Student: The target is the SAV-6107-like HEPN domain-containing protein from Nocardiaceae: MFEVMTNPVTGPTSGNSGKRGDVRNPASRRGSVLLDRADALLAQSVGAGGPADRFHSAYLAALRGAGAVLAAEGPAAGSKRTRTRNAWVLMAGAAPEFANWADYFAGHSGTRAAIEAGMSRTLTDLEADEFFVEVGRFLQAVEDHIGRGAGLDLRAS

The starting minibinder is: VKLTRIEKFLLAAVKSPESGRYPAGMTPERLKRLADITERYGELSEANEDEARSLIERIRDEEQ

Co-folded model of the target and the binder:
Amino acid sequence: MFEVMTNPVTGPTSGNSGKRGDVRNPASRRGSVLLDRADALLAQSVGAGGPADRFHSAYLAALRGAGAVLAAEGPAAGSKRTRTRNAWVLMAGAAPEFANWADYFAGHSGTRAAIEAGMSRTLTDLEADEFFVEVGRFLQAVEDHIGRGAGLDLRAS
Amino acid sequence: VKLTRIEKFLLAAVKSPESGRYPAGMTPERLKRLADITERYGELSEANEDEARSLIERIRDEEQ
Repeated sequence: MFEVMTNPVTGPTSGNSGKRGDVRNPASRRGSVLLDRADALLAQSVGAGGPADRFHSAYLAALRGAGAVLAAEGPAAGSKRTRTRNAWVLMAGAAPEFANWADYFAGHSGTRAAIEAGMSRTLTDLEADEFFVEVGRFLQAVEDHIGRGAGLDLRAS
Repeated sequence: VKLTRIEKFLLAAVKSPESGRYPAGMTPERLKRLADITERYGELSEANEDEARSLIERIRDEEQ
């Protein structure tokens, strides 16, 4: 077995920094960073005093999770940012396997709007806590999607 | 073998063995509700149902 020592032609260039560029999926890496931020927001929702504030903070965490999905889908998702700012519509379009999640969260848009308008909807502690748990499940699904480059669920069922 | 986000949260949300208190914003009633919802989630998430339930039971039954 022969190993030819490949000197980098020593010359004046001694700045061989080895493997500087990240050649893996930059979009998946960006998605992972955004998911970490979503986790921080979800954890922060626990400290909110009432069910409306807890729901709102968890909703923000879910929005970051949708952002993570969009980032993981790559430049096409980024270059199409002009049409709508509805995160759920964007997520469902970019990653159809998340369409059921998108529909679920979109169904809560009215509740969020009522809270922001100061209306005393009867958002119960149960509803807020149920939503919190669902966001945690969603973020788990986002992690699975990002960590596998969307390959894991291809064969689901 | 991996804890889900909710399971990690529940583990952190139990009464602190150091202080004897719940984290800010947590009450016994909320913790019970969250555990109940999480068990219901285990039924909805067949992939992790057994592991999630076992972990929740250990958290509730854990040493101080």

Tutor: Every structure and binding change here is computed, not measured.

Student: In the binder's first helix, F9 rests on target F132, while A13 has no steady contact. Is F9→K/A13→W a weaker or stronger partner?

Tutor: Weaker, the prediction says, and no reliable binding pose emerges. Losing the aromatic contact or fitting the bulky tryptophan could be the problem. The starting design remains the parent.

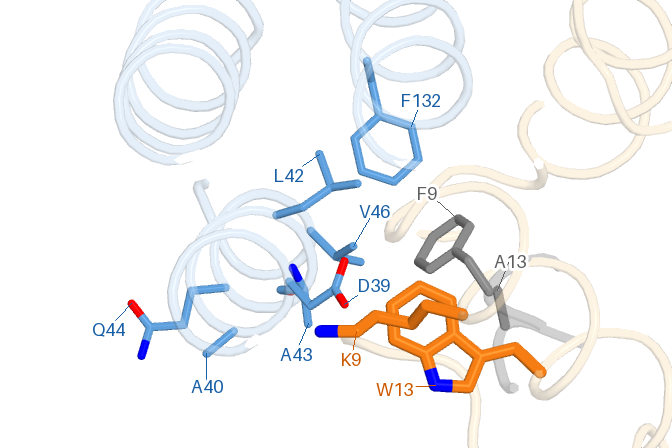
F9→K/A13→W overlaid on the parent's pose near target D39, A43, V46 and F132, with old side chains gray, new ones orange and target residues blue. Each close-up shows one of several predicted models, with close polar atoms joined by dashes; only those that persist from model to model count as bonds in the text.

Student: Rate I6→L/F9→K/A13→W/Y41→K for affinity. Binder I6 touches target F132, V133 and G136. Y41, in the second helix, lies against target V133, E134 and R137, hydrogen-bonding to E134.

Tutor: Strongly positive, by prediction, so this becomes the parent. Binder K9 forms a salt bridge with target D39, and W13 covers A43, V46 and F132. L6 retains G136, and K41 pairs with E134. Tryptophan plausibly takes over the hydrophobic role while the lysines meet acids. Since F9→K/A13→W loses alone, it seems to need one or both of the other swaps.

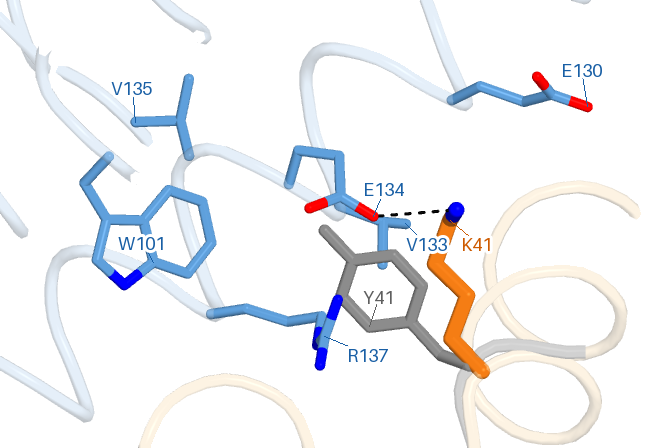
Y41→K beside target V133, E134 and R137.

Student: Binder loop residues G25 and M26 respectively graze and press on target V46, and A35 has no steady contact. Would G25→N/M26→L/A35→V hurt binding?

Tutor: Yes, it's predicted to hurt badly, so the parent stays. Binder N25 hydrogen-bonds to target G47's backbone, L26 still meets V46, and V35 stays clear. These contacts don't explain the drop.

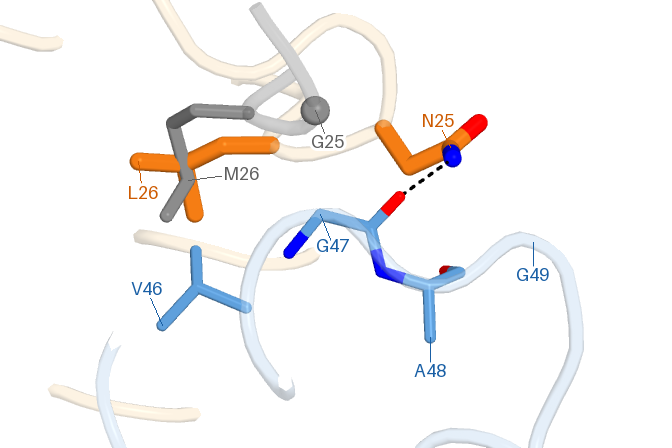
G25→N/M26→L near target V46, G47 and A48.

Student: Binder L6 sits on target G136, and loop residue E43 pairs with target R137. Is L6→Q/E43→A weaker or stronger?

Tutor: Weaker in the model, and it is set aside. Binder Q6 only brushes the target, and A43 touches R137 without the salt bridge. Putting a polar group on a nonpolar patch and removing a charge pair could each cost something.

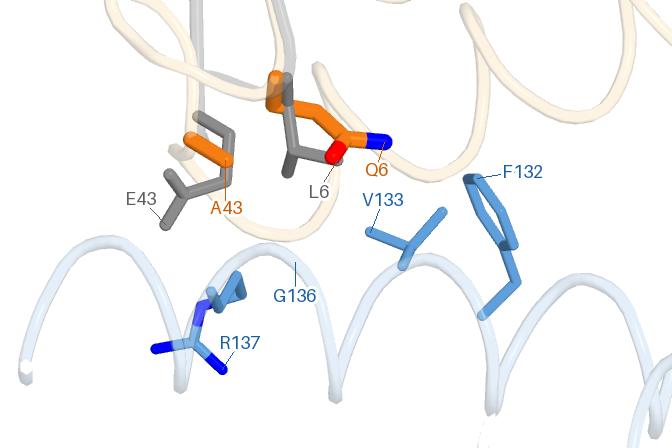
L6→Q/E43→A near target F132, V133, G136 and R137.

Student: Rate R5→E/R33→A. Binder R5, in the first helix, bridges target D36, D39 and E143. R33, in the second, pairs with target D129 and leans on L126.

Tutor: Strongly negative, the model suggests, with no dependable pose, so we keep the parent. Glutamate would face an acidic cluster that should repel it, and alanine cannot pair with D129.

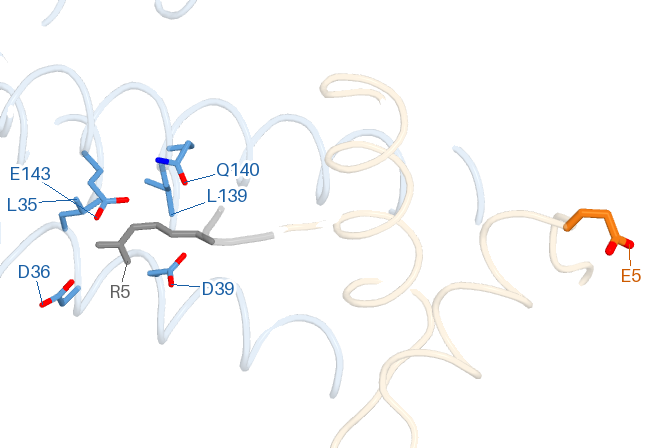
R5→E overlaid on the parent's pose, facing target D36, D39 and E143.

Student: Binder T4, just before the first helix, touches target Q140. Would T4→R/A35→V hurt?

Tutor: No, it's predicted to help, and it becomes the parent. Binder R4 still lies on Q140, and V35 has no steady contact. Extra positive charge may suit this acidic neighborhood, but no new salt bridge appears, and neither swap can claim the gain alone.

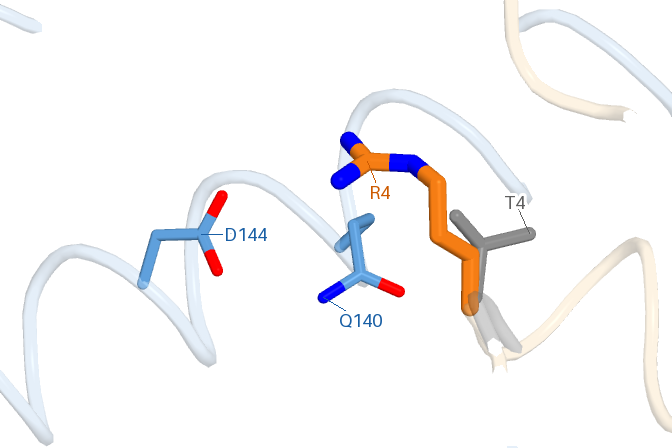
T4→R near target Q140 and D144.

Student: Is K2→Q/R5→N/L6→R/L34→F weaker or stronger? Binder K2 pairs with target E143, R5 holds the acidic cluster, L6 touches V133 and G136, and L34 touches D129 and F132.

Tutor: Much weaker, as modelled, with no credible pose, so the parent stands. The likely problems are removing two cations from the acids and crowding the nonpolar patch with arginine and phenylalanine.

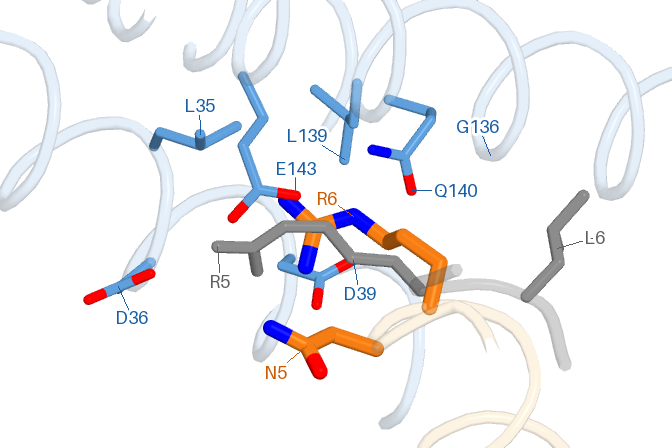
R5→N/L6→R overlaid on the parent's pose near target D36, D39, G136 and E143.

Student: Rate R4→D/W13→L/A24→Y/R30→N. Binder R4 touches target Q140, W13 covers the nonpolar patch, and A24 skims V46 and G47. R30, in the second helix, pairs with target D129, hydrogen-bonds to V46's backbone and lies against R54.

Tutor: Strongly negative in the prediction, with no settled pose, so it is dropped. Leucine offers less surface than tryptophan, and asparagine probably cannot span arginine's partners, though four swaps obscure the cause.

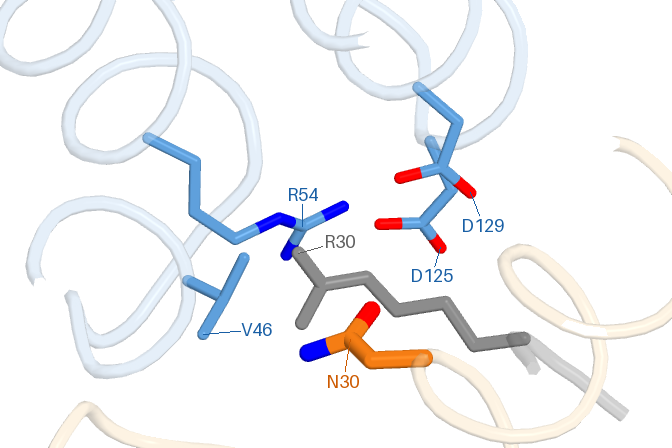
R30→N overlaid on the parent's pose near target V46, R54 and D129.

Student: Binder S16 in the first helix, G25 in the loop and A52 in the third helix have no steady target contacts. Would S16→A/G25→N/A52→L hurt?

Tutor: No, it should help according to the model, and all three carry forward. Binder N25 hydrogen-bonds to target G47's backbone, and L6 gains F132. A16 and L52 stay off the interface but might steady the helices. G25→N and A35→V have now each appeared in a winner, casting suspicion on their earlier companion, M26→L.

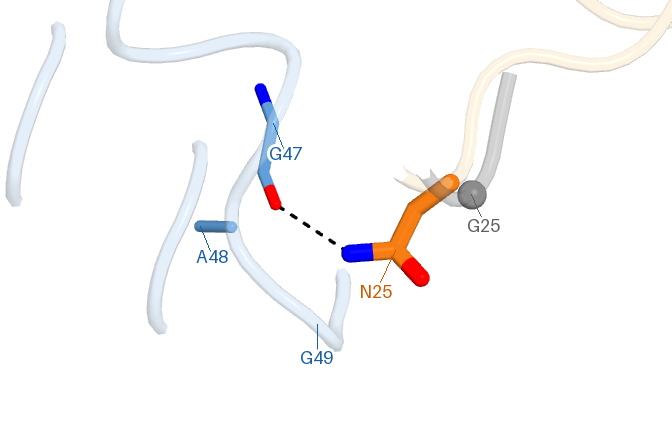
G25→N beside target G47, A48 and G49.

Student: Binder M26 rests on target V46, while E57 and I59 in the third helix have no steady contact. Is M26→L/E57→Q/I59→V weaker or stronger?

Tutor: Predicted weaker, so the parent holds. Binder L26 hardly reaches V46, and L6 loses F132 and V133. Both variants with L26 lose, suggesting that flexible, unbranched methionine fits better, though the swap is never isolated.

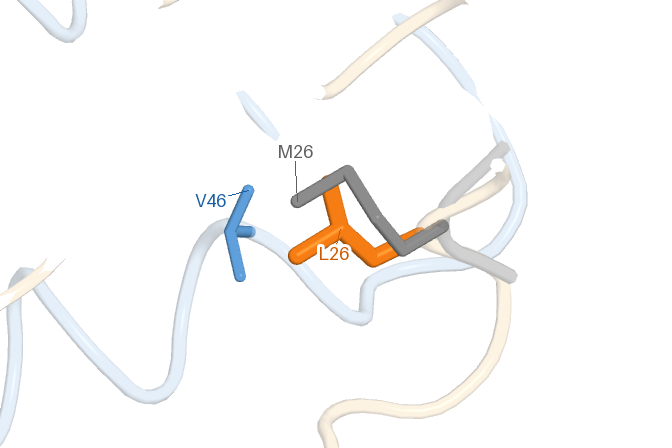
M26→L beside target V46.

Student: Rate R4→F/A24→E/R33→K/E43→K. In the parent, binder R4 touches target Q140, A24 skims V46 and G47, R33 pairs with D129, and E43 pairs with R137.

Tutor: Strongly negative by prediction, and it isn't kept. Binder F4 makes a backbone hydrogen bond with Q140, and E24 still only skims. K33 loses the salt bridge, so charge alone may not replace arginine's reach. K43 loses contact with R137, plausibly through repulsion.

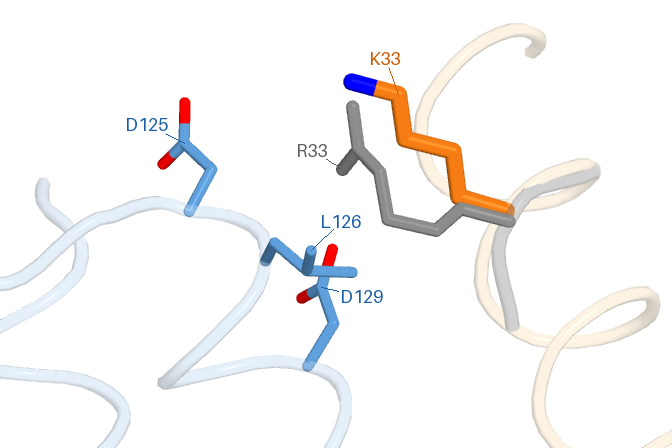
R33→K near target D125, L126 and D129.

Student: Binder L6 fits against target F132, V133 and G136, and R30 links V46 and D129. Would L6→F/R30→Q hurt?

Tutor: Yes, it's predicted to hurt greatly, leaving no trustworthy pose, so the parent stays. Phenylalanine may be too bulky against the target helix, and neutral glutamine cannot form the salt bridge.

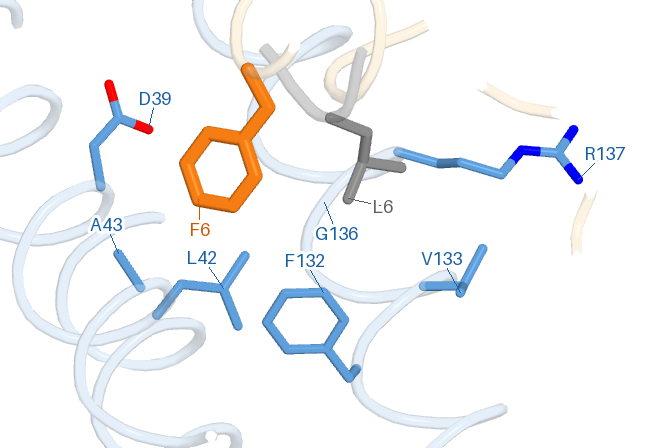
L6→F near target F132, V133 and G136.

Student: Is R5→P/L6→E/R30→N/E43→K weaker or stronger? Those binder residues meet the target's acidic cluster, nonpolar patch, D129 and R137, respectively.

Tutor: Far weaker in the model, with no convincing pose, and it is discarded. Salt bridges at three positions are removed, glutamate would face nonpolar surface, and proline may disturb the first helix.

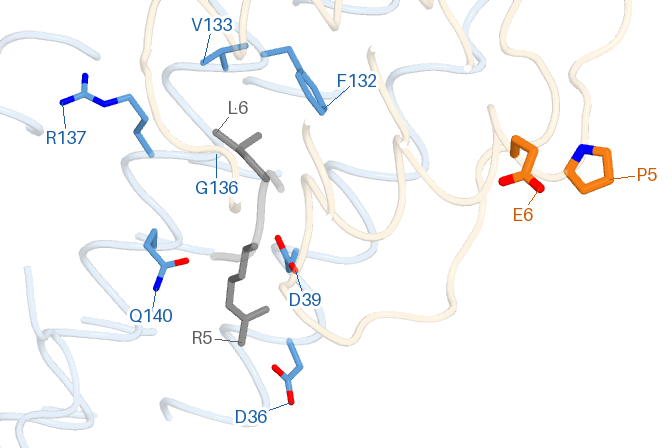
R5→P/L6→E overlaid on the parent's pose near target D36, D39, F132 and G136.

Student: Rate M26→V/T38→V/K41→T/E43→D. Binder M26 touches target V46, T38 grazes V133, K41 pairs with E134, and E43 pairs with R137.

Tutor: Strongly negative, as computed, so the parent remains. Binder V26 keeps V46 and V38 sits closer on V133, but T41 loses E134 and D43 scarcely reaches R137. The lost salt bridges probably matter, and aspartate seems too short despite having the same charge.

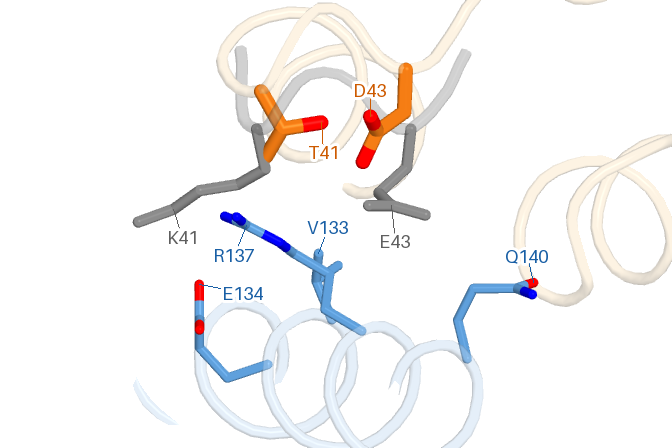
K41→T/E43→D near target V133, E134 and R137.

Student: Binder S45, in a loop, and N48, in the third helix, have no steady target contact. Would S45→A/N48→V hurt?

Tutor: No, the model expects no real effect, and the parent is retained. Both positions stay off the interface, which probably explains it. Elsewhere, binder N25 gains a backbone bond to target A48, while L6 loses V133.

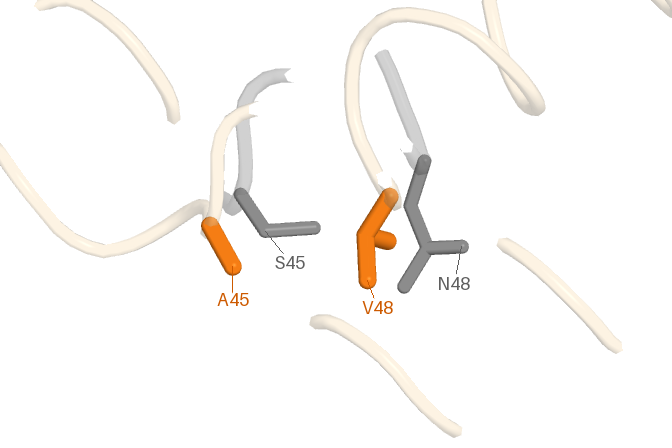
S45→A/N48→V, with no target residue near enough to draw.

Student: Is E39→K/N48→V/D50→A weaker or stronger? Binder E39, in the second helix, and N48 and D50, in the third, all lack steady contacts.

Tutor: Apparently neither, by prediction, so the parent stays. The new side chains also stay clear, and binder N25 trades target G47 for A48. Positive charge away from the interface seems to add little.

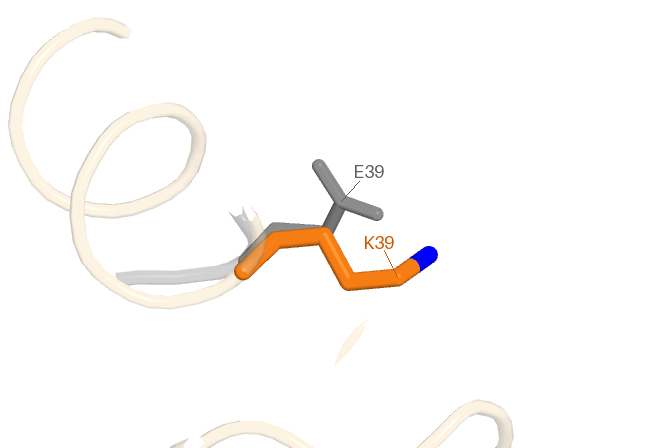
E39→K, with no target residue near enough to draw.

Student: Which design is best overall?

Tutor: The one combining I6→L/F9→K/A13→W/Y41→K, T4→R/A35→V and S16→A/G25→N/A52→L. It has a confidently modelled interface and is predicted to bind far better than the start.

Its sequence is: VKLRRLEKKLLAWVKAPESGRYPANMTPERLKRLVDITERKGELSEANEDELRSLIERIRDEEQ

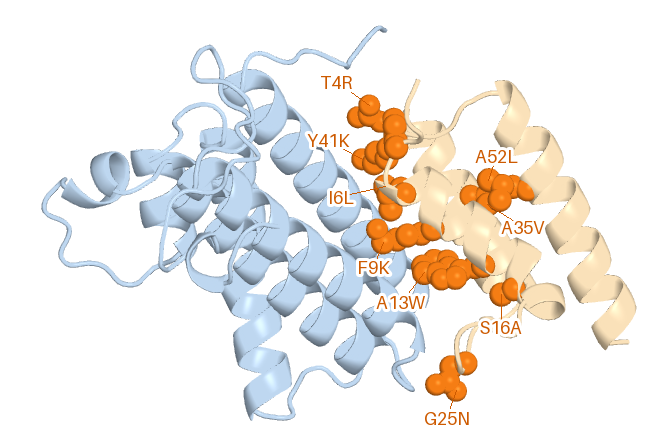
The final complex, with the target pale blue, the binder pale orange and side chains that differ from the start as orange spheres.

Student: What does this target want from a binder?

Tutor: The predictions favor a hydrophobic center flanked by long, charged side chains. In the center, binder L6, W13, M26, L34 and I37 cover the target surface around A43, V46, F132, V133 and G136. Position 6 seems to suit a medium aliphatic residue, 13 a large aromatic, and 26 methionine.

Around them, binder R5 meets target D36, D39 and E143, with K9 also on D39. Binder R30 and R33 pair with target D129, K41 with E134, and E43 with R137. At the edges, binder R4 lies on target Q140, and N25 bonds to G47's backbone.

The predictions argue against shortening, neutralizing or reversing the salt-bridging residues, and against polar or bulky groups at position 6. Because the swaps come in groups, these preferences are inferences, and they can depend on the rest of the binder, as F9→K/A13→W shows.